# Substitutions in a minibinder against a YlbF family regulator

The target was a bacterial YlbF family regulator.

Target sequence: MDIIKMAREMGKEIQKSEIYANLNAAKKNNDEDEQLQDLIGQFNLKRIAINNQINDNQKHDEDEMRKLDSELKEIYNKILTNENMAAYNDAKNAMDDLMNQVSTILMHSVNGADPETCPSKQESGCSGSCSSCSGCH

Starting binder sequence: MSAKEQLEAAVEEAKREYGVPPEGVSEIKFEVGIVFEDRLDEDGEPSEEVLEEMIQAAEMFMYLYQMSRQ

This is the structural model for those sequences.
């Protein structure tokens, strides 16, 4: 089986996965959550207000800018803790993890590692796994 | 790679996924700075954990930007 055909078959398997189904359901739930959509609207209005303050050649009010920044943070936290957005973030992270694992295996394979045994996750450090670190500088 | 470079790379990758124009990307980077300004060390550098949160926030802001254009 050629490499491109295998990639297309992997795409089909991704679309059958629970990860894919959860992500699409989360997107749909976000689209239908009127409270979340209102929060997103508020976030974007604050984004515009902040940009207007920065680009205005007239007077900058440092207290008003600080207020706008605080309001943006507050709206962001409400969006982040919305149940549907939290489920979307979890589903997106799961999909990103899957894609990162695939990419990591492919990267190691290109570099000559055995695809069957190579790591599927990036190494974060060397702690107690360095063989015989007596004399390690 | 520095924390700034890692964030820039992640933002560039995410903008392609969500189709955000350059002016939107600039706004999103500024917003991440606002949200996380309290989470940086004395030199303005995030820990690895905070950096991961900033990258996730940038991706969320790209998604929110895309939704606002609907």
């Amino acid at each position: 089986m050629d490499i491109i055909k295998m990639a297309r078959e992997m795409g089909k398997e991704i679309q059958k996965s629970e990860i894919y189904a959860n992500l699409n359901a989360a997107k749909k739930n976000n689209d239908e959550d009127e409270q979340l959509q209102d929060l997103i609207g508020q976030f974007n209005l604050k984004r515009i207000a902040i940009n207007n303050q920065i680009n205005d050649n007239q007077k900058h009010d440092e207290d008003e800018m600080r207020k706008l920044d605080s309001e943006l943070k507050e709206i962001y936290n409400k969006i982040l803790t919305n149940e549907n957005m939290a489920a979307y973030n979890d589903a997106k992270n799961a999909m990103d993890d899957l894609m990162n694992q695939v990419s990591t295996i492919l990267m190691h394979s290109v570099n000559g590692a055995d695809p069957e045994t190579c790591p599927s996750k990036q190494e974060s450090g060397c702690s107690g796994s360095c063989s015989s670190c007596s004399g390690c500088h | 790679m520095s924390a700034k470079e890692q964030l820039e790379a992640a933002v560039e990758e995410a903008k392609r996924e969500y189709g955000v124009p350059p002016e939107g990307v600039s706004e999103i980077k500024f917003e991440v700075g606002i949200v996380f300004e309290d989470r940086l060390d004395e030199d303005g550098e995030p820990s690895e954990e905070v950096l991961e949160e900033m990258i996730q926030a940038a991706e969320m802001f790209m998604y929110l930007y895309q939704m606002s254009r609907q």

All structures and outcomes described here were computed predictions, untested by experiment.

1. The first candidate changed the binder's Y to D at position 18 and M to Q at position 67. Y18 had hydrogen-bonded to target Y88, and M67 had rested on target I40. It scored below the starting sequence, which remained the working design. D18 made no lasting contact, Q67 only grazed target D31, Q37 and I40, and binder E17 lost its salt bridge to target K92. Either polar replacement could have been responsible.

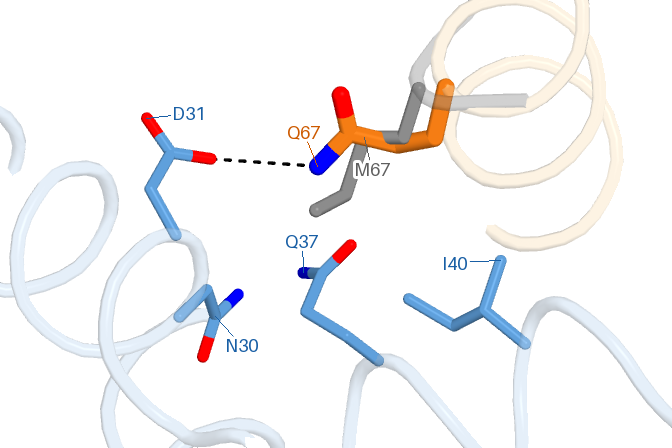
M to Q at position 67 near target N30, D31, Q37 and I40, with the old side chain gray, the new one orange and target residues blue. These views use one predicted model apiece and draw its polar contacts as dashes; the text counts only contacts that most of the models share.

2. Next came Y to H at position 18 and F to W at position 36, replacing the partner of target Y88 and a ring that brushed target Y76. This candidate scored below the working design. H18 hardly reached Y88. W36 settled against Y76, but binder F30 lost target I50 and M65 and binder E31 lost target L72, suggesting that the binder's second helix sat less well.

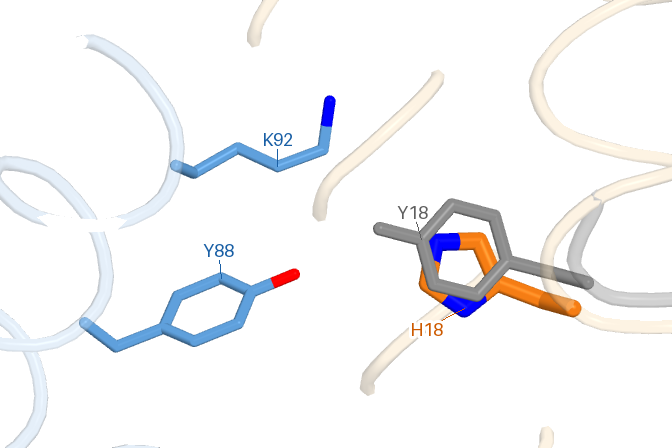
Y to H at position 18, beside target Y88 and K92.

3. E to L at position 17 was paired with Y to D at position 63. E17 had bridged to target K92, while Y63 had hydrogen-bonded to target N30 and lain against M85 and Y88. The pair scored far below the working design. L17 found no stable partner. D63 met target Y88 and K92, hydrogen-bonding to the former, while binder Y18 lost its own bond there. The new contacts probably could not replace the bridge and the ring.

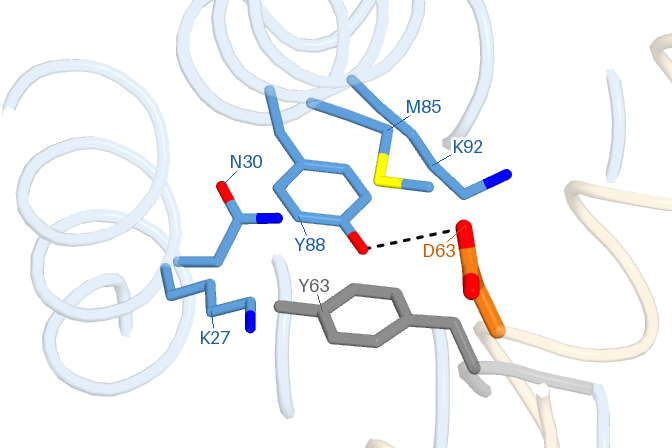
Y to D at position 63, among target K27, N30, M85, Y88 and K92.

4. The binder's partners for target K92 and Y88 were changed together, E to H at position 17 and Y to M at position 18. The result scored below the working design. Neither new side chain held a contact, so the likely cost was the first helix's attachment to the target.

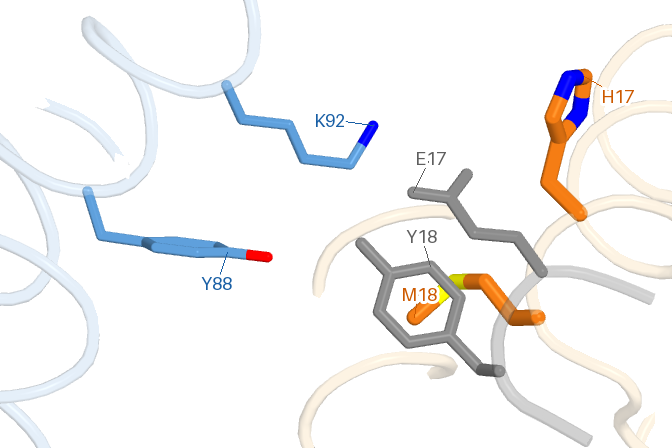
E to H at position 17 and Y to M at position 18, with target Y88 and K92.

5. This candidate carried I to K at position 34 and V to W at position 35. I34 had nestled among target I50, D69, L72 and K73, and V35 had touched target Y76. It scored about level with the working design and was not kept. The binder shifted, K34 had no lasting contact, and binder E37 lost its bridge to K73. W35 spread across target L72, K73 and Y76, which may have offset those losses.

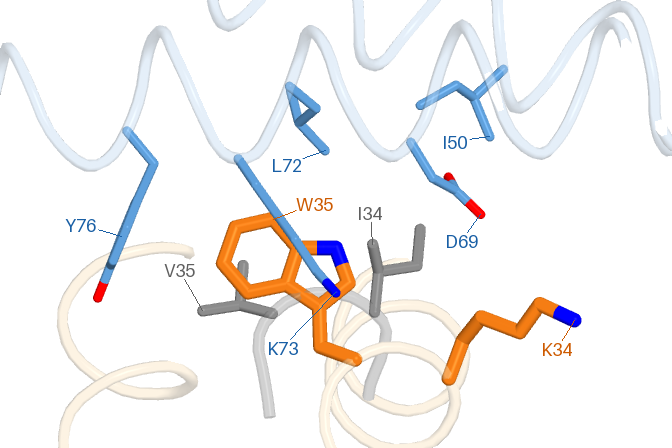
I to K at position 34 and V to W at position 35, with target I50, D69, L72, K73 and Y76.

6. In the binder's third helix, A to V at position 57 accompanied Y to M at position 65. A57 had sat against target Y76, and Y65 had skimmed target R47. The candidate scored far below the working design. V57 still met Y76, and the new methionine grazed target N44 and R47. Binder E37 came near the like-charged target D69, but the contacts did not explain so large a drop.

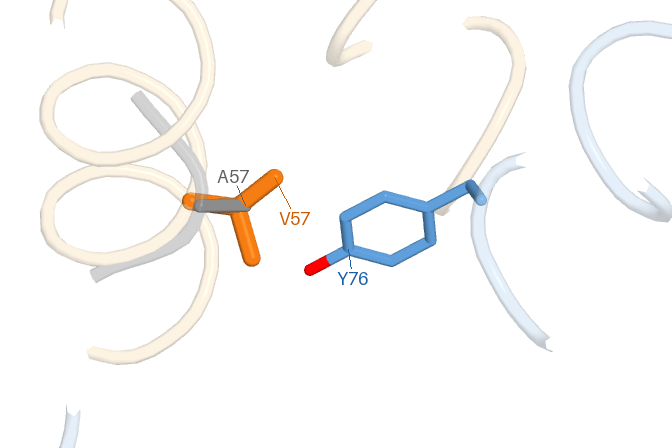
A to V at position 57, next to target Y76.

7. D to A at position 38 and A to R at position 57 replaced a loop residue bridged to target K73 and the small side chain on target Y76. Together they scored far below the working design. The binder could not be placed reliably, so there were no new contacts to read. Removing the acid or crowding Y76 were both plausible causes.

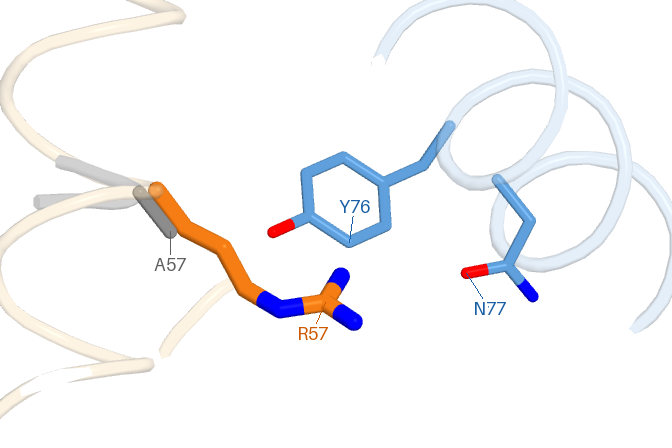
A to R at position 57, laid onto the earlier design's pose, with target Y76 and N77.

8. Two binder glutamates were neutralized, E to A at position 17 and E to Q at position 37. They had formed salt bridges with target K92 and K73, respectively. This version scored below the working design. A17 had no steady partner, binder Q37 only brushed K73, and binder Y18 lost its hydrogen bond to target Y88. The two lysines seemed to prefer acidic neighbors.

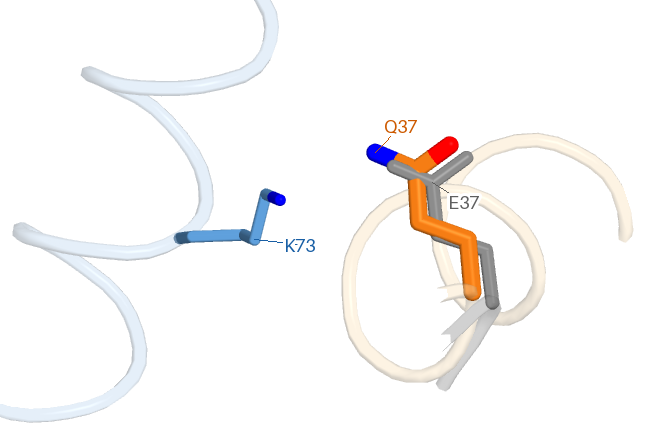
E to Q at position 37, beside target K73.

9. E to R at position 27 came with Q to Y at position 56. Binder E27 had lain against target R47 and N51, hydrogen-bonding to the latter, while Q56 had scarcely reached target N93. The candidate scored below the working design. Y56 gained target N89 and a hydrogen bond to N93, but R27 only grazed N51, and binder I34 lost target K73. A positive charge near R47 may have been unwelcome.

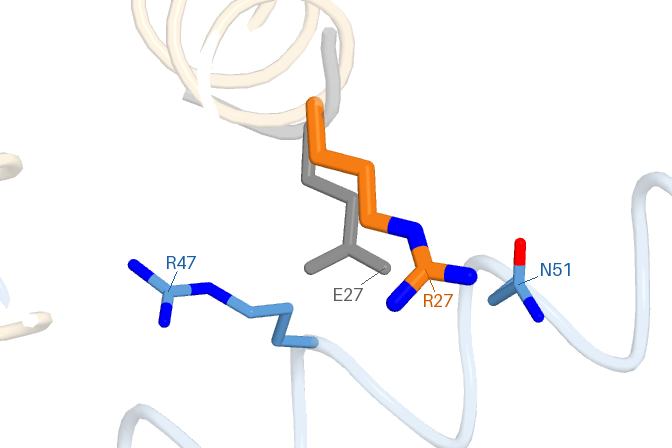
E to R at position 27, with target R47 and N51.

10. E to L at position 17 and Q to L at position 56 replaced the partner of target K92 and a glancing contact with target N93. These leucines scored far below the working design. L17 held no contact, and L56 remained at the edge of N93. The missing salt bridge was the evident suspect, though other candidates had lost it at less cost, leaving the size of the fall unexplained.

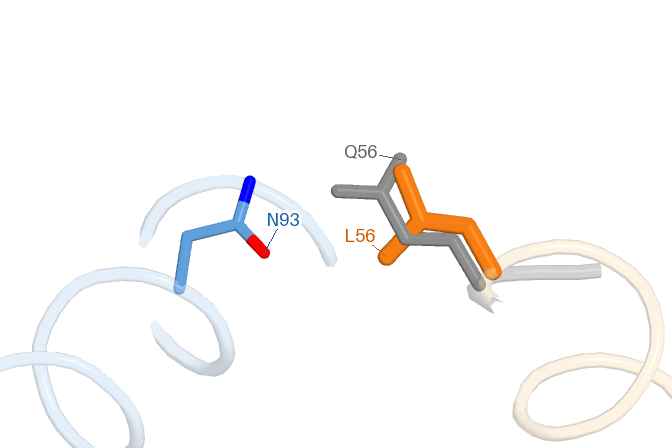
Q to L at position 56, near target N93.

11. I to H at position 34 and V to N at position 35 altered the binder pair that covered target I50, D69, L72, K73 and Y76. The outcome was a score far below the working design. H34 kept only D69, and N35 touched only K73. Binder E31 lost its salt bridge to target R47, as did binder E37 and D38 to K73. Polar side chains probably suited this largely nonpolar patch poorly and unsettled their neighbors.

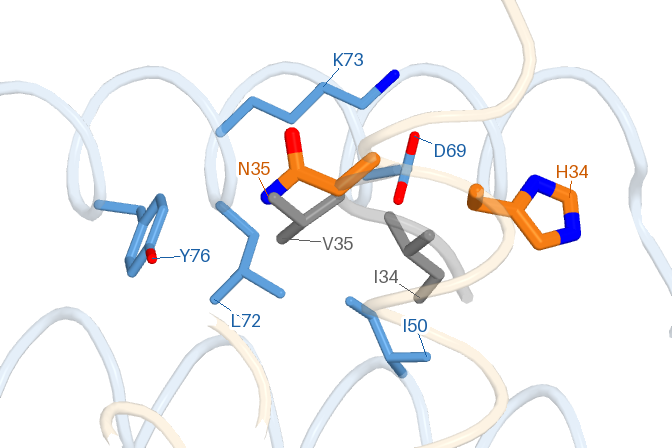
I to H at position 34 and V to N at position 35, with target I50, D69, L72, K73 and Y76.

12. The next substitutions were E to Q at position 31 and F to E at position 61. Binder E31 had bridged to target R47 and touched F43 and L72, while binder F61 had contacted target F43 and Y76. They scored below the working design. Q31 retained R47 and L72 without the bridge, and E61 retained only F43. The lost ion pair, or a carboxylate placed among aromatic rings, could have accounted for this.

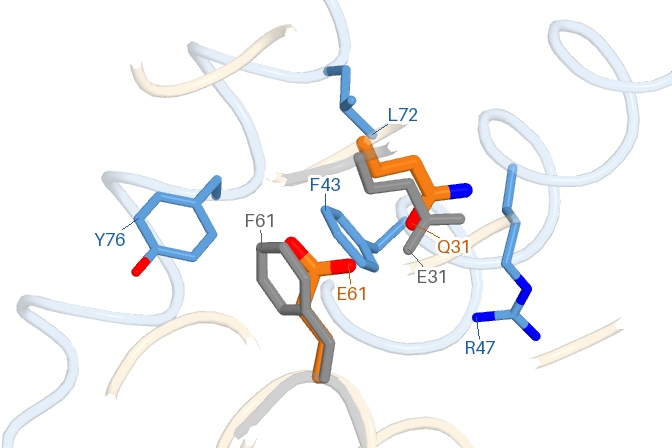
E to Q at position 31 and F to E at position 61, with target F43, R47, L72 and Y76.

13. E to D at position 27 shortened the side chain on target R47 and N51, and I to Y at position 34 enlarged the one among target I50, D69, L72 and K73. This combination scored far below the working design. D27 fell out of contact. Y34 met target I50, M65 and D69, while binder F30 lost I50 and M65, as though the tyrosine had displaced it.

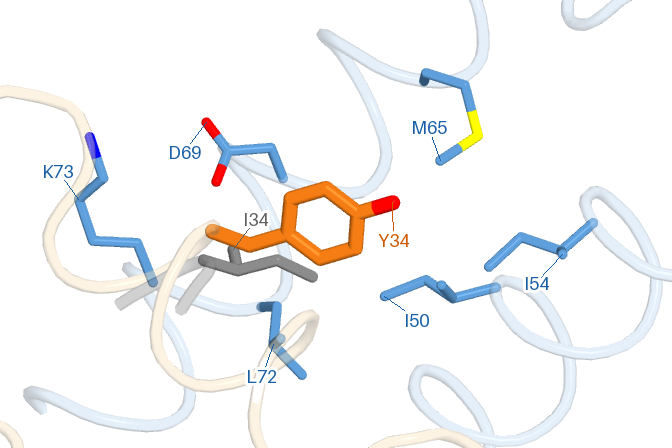
I to Y at position 34, among target I50, I54, M65, D69, L72 and K73.

14. Y to F at position 18 was combined with M to I at position 60. Y18 had hydrogen-bonded to target Y88, and M60 had lain on target Y76, L80 and M85. The candidate scored above the working design and replaced it. F18 lightly touched target Y88 and K92, and I60 met target Y76, M85 and N89. The hydrogen bond was evidently dispensable here. A less flexible side chain at 60 may have helped, but neither substitution was tested alone.

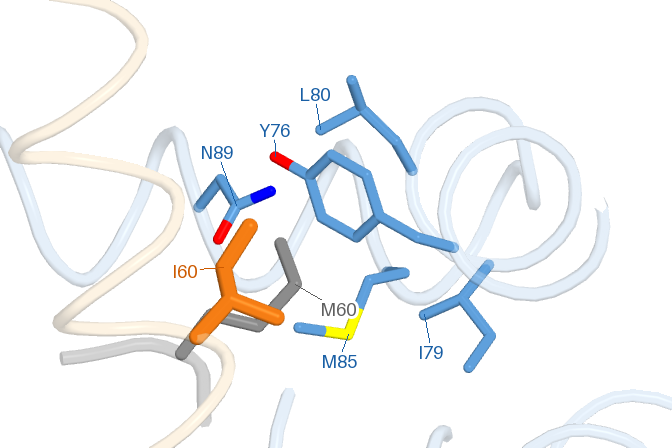
M to I at position 60, with target Y76, I79, L80, M85 and N89.

15. On that background came V to L at position 35 and F to L at position 61. Both old residues had touched target Y76, and F61 had also met target F43. Scoring above the working design, this pair was carried forward too. L35 reached target L72, K73 and Y76, and L61 kept both aromatic partners, although binder I60 lost Y76 and binder L64 lost F43. Wider nonpolar coverage from position 35 was a plausible contributor, inseparable from the change at 61.

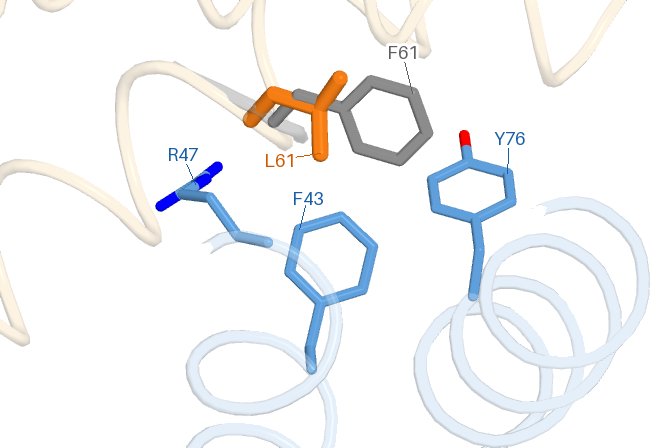
F to L at position 61, with target F43, R47 and Y76.

16. E to L at position 27 went with E to L at position 31. By now binder E27 only brushed target R47 and N51, whereas binder E31 still bridged to R47 and touched target F43 and L72. The candidate scored below the working design. Both leucines lay against R47, and L31 kept F43 but not L72. Nonpolar contact apparently did not make up for leaving the arginine without its acid.

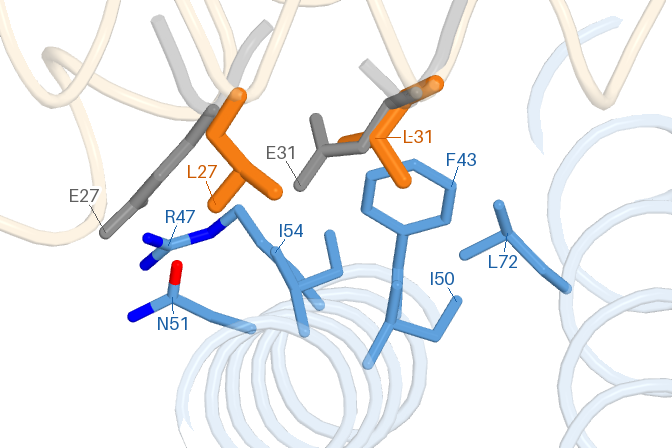
E to L at positions 27 and 31, with target F43, R47, I50, N51, I54 and L72.

17. M to F at position 1 and F to N at position 30 changed a terminal residue with no steady contact and a ring resting on target I54. The score was essentially unchanged, and the working design stood. F1 remained unengaged, and binder N30 just skimmed target I50 and I54. Binder L64, Y65 and S68 gained target F43, R47 and N44, respectively, perhaps compensating, while binder A57 lost target Y76.

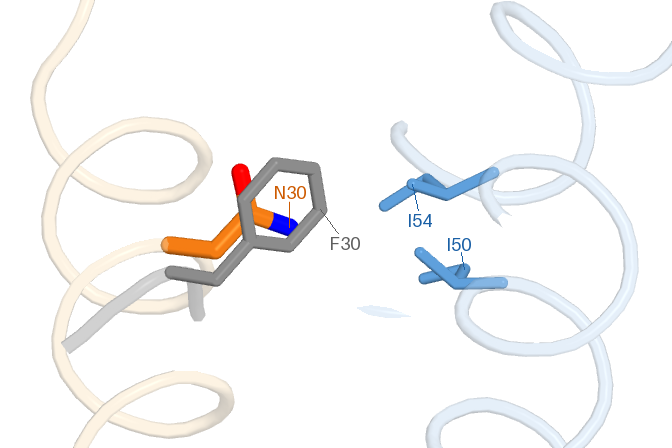
F to N at position 30, beside target I50 and I54.

18. A to V at position 9 joined F to Y at position 30. A9 had made no lasting target contact, and F30 had leaned on target I54. This candidate scored on a par with the working design and was not adopted. V9 stayed out of contact. Y30 met target I50 and I54 and hydrogen-bonded to target D69, but binder I34 lost target I50 and L72, so gains and losses may have cancelled.

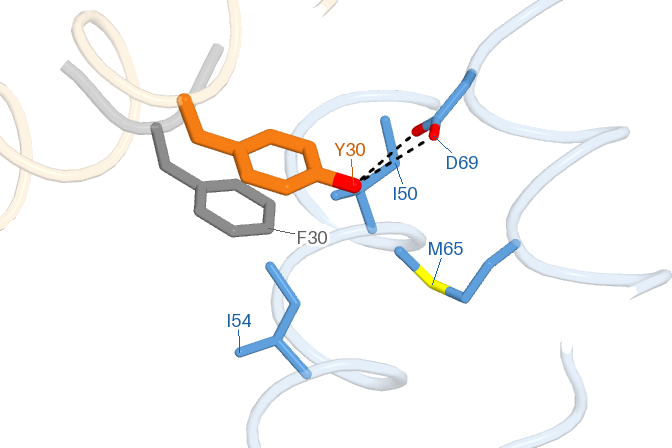
F to Y at position 30, with target I50, I54, M65 and D69.

The best design was candidate 15, which scored far above the start and had a confidently predicted interface. It carried Y to F at position 18, V to L at position 35, M to I at position 60 and F to L at position 61.

Final binder sequence: MSAKEQLEAAVEEAKREFGVPPEGVSEIKFEVGILFEDRLDEDGEPSEEVLEEMIQAAEILMYLYQMSRQ

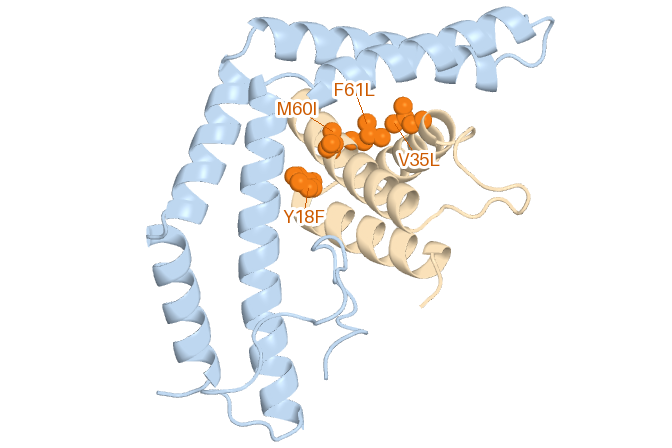
The whole final complex, with the target pale blue, the binder pale orange and the side chains that differ from the start as orange spheres.

Since substitutions always came in pairs, the preferences at single positions remained inferences. The predictions favored medium-sized aliphatic side chains at the center of the interface: binder I34 and L35 over target I50, L72 and Y76, binder L61 against target F43 and Y76, and binder I60 on target M85 and N89. Binder Y63 supplied a ring for target M85 and Y88 and a hydrogen bond to target N30, while binder L64 and M67 covered target I40. Around this core, the predictions favored acids facing the target's basic residues, with binder E17 at K92, E31 at R47, and E37 and D38 at K73. Binder position 18 did best with phenylalanine and position 57 with alanine, whereas position 30 tolerated both asparagine and tyrosine.

The changes to avoid, by these predictions, were removing those acids, enlarging position 57, making positions 34 and 35 both polar, crowding 34 with tyrosine, and placing an acid at 61 or 63.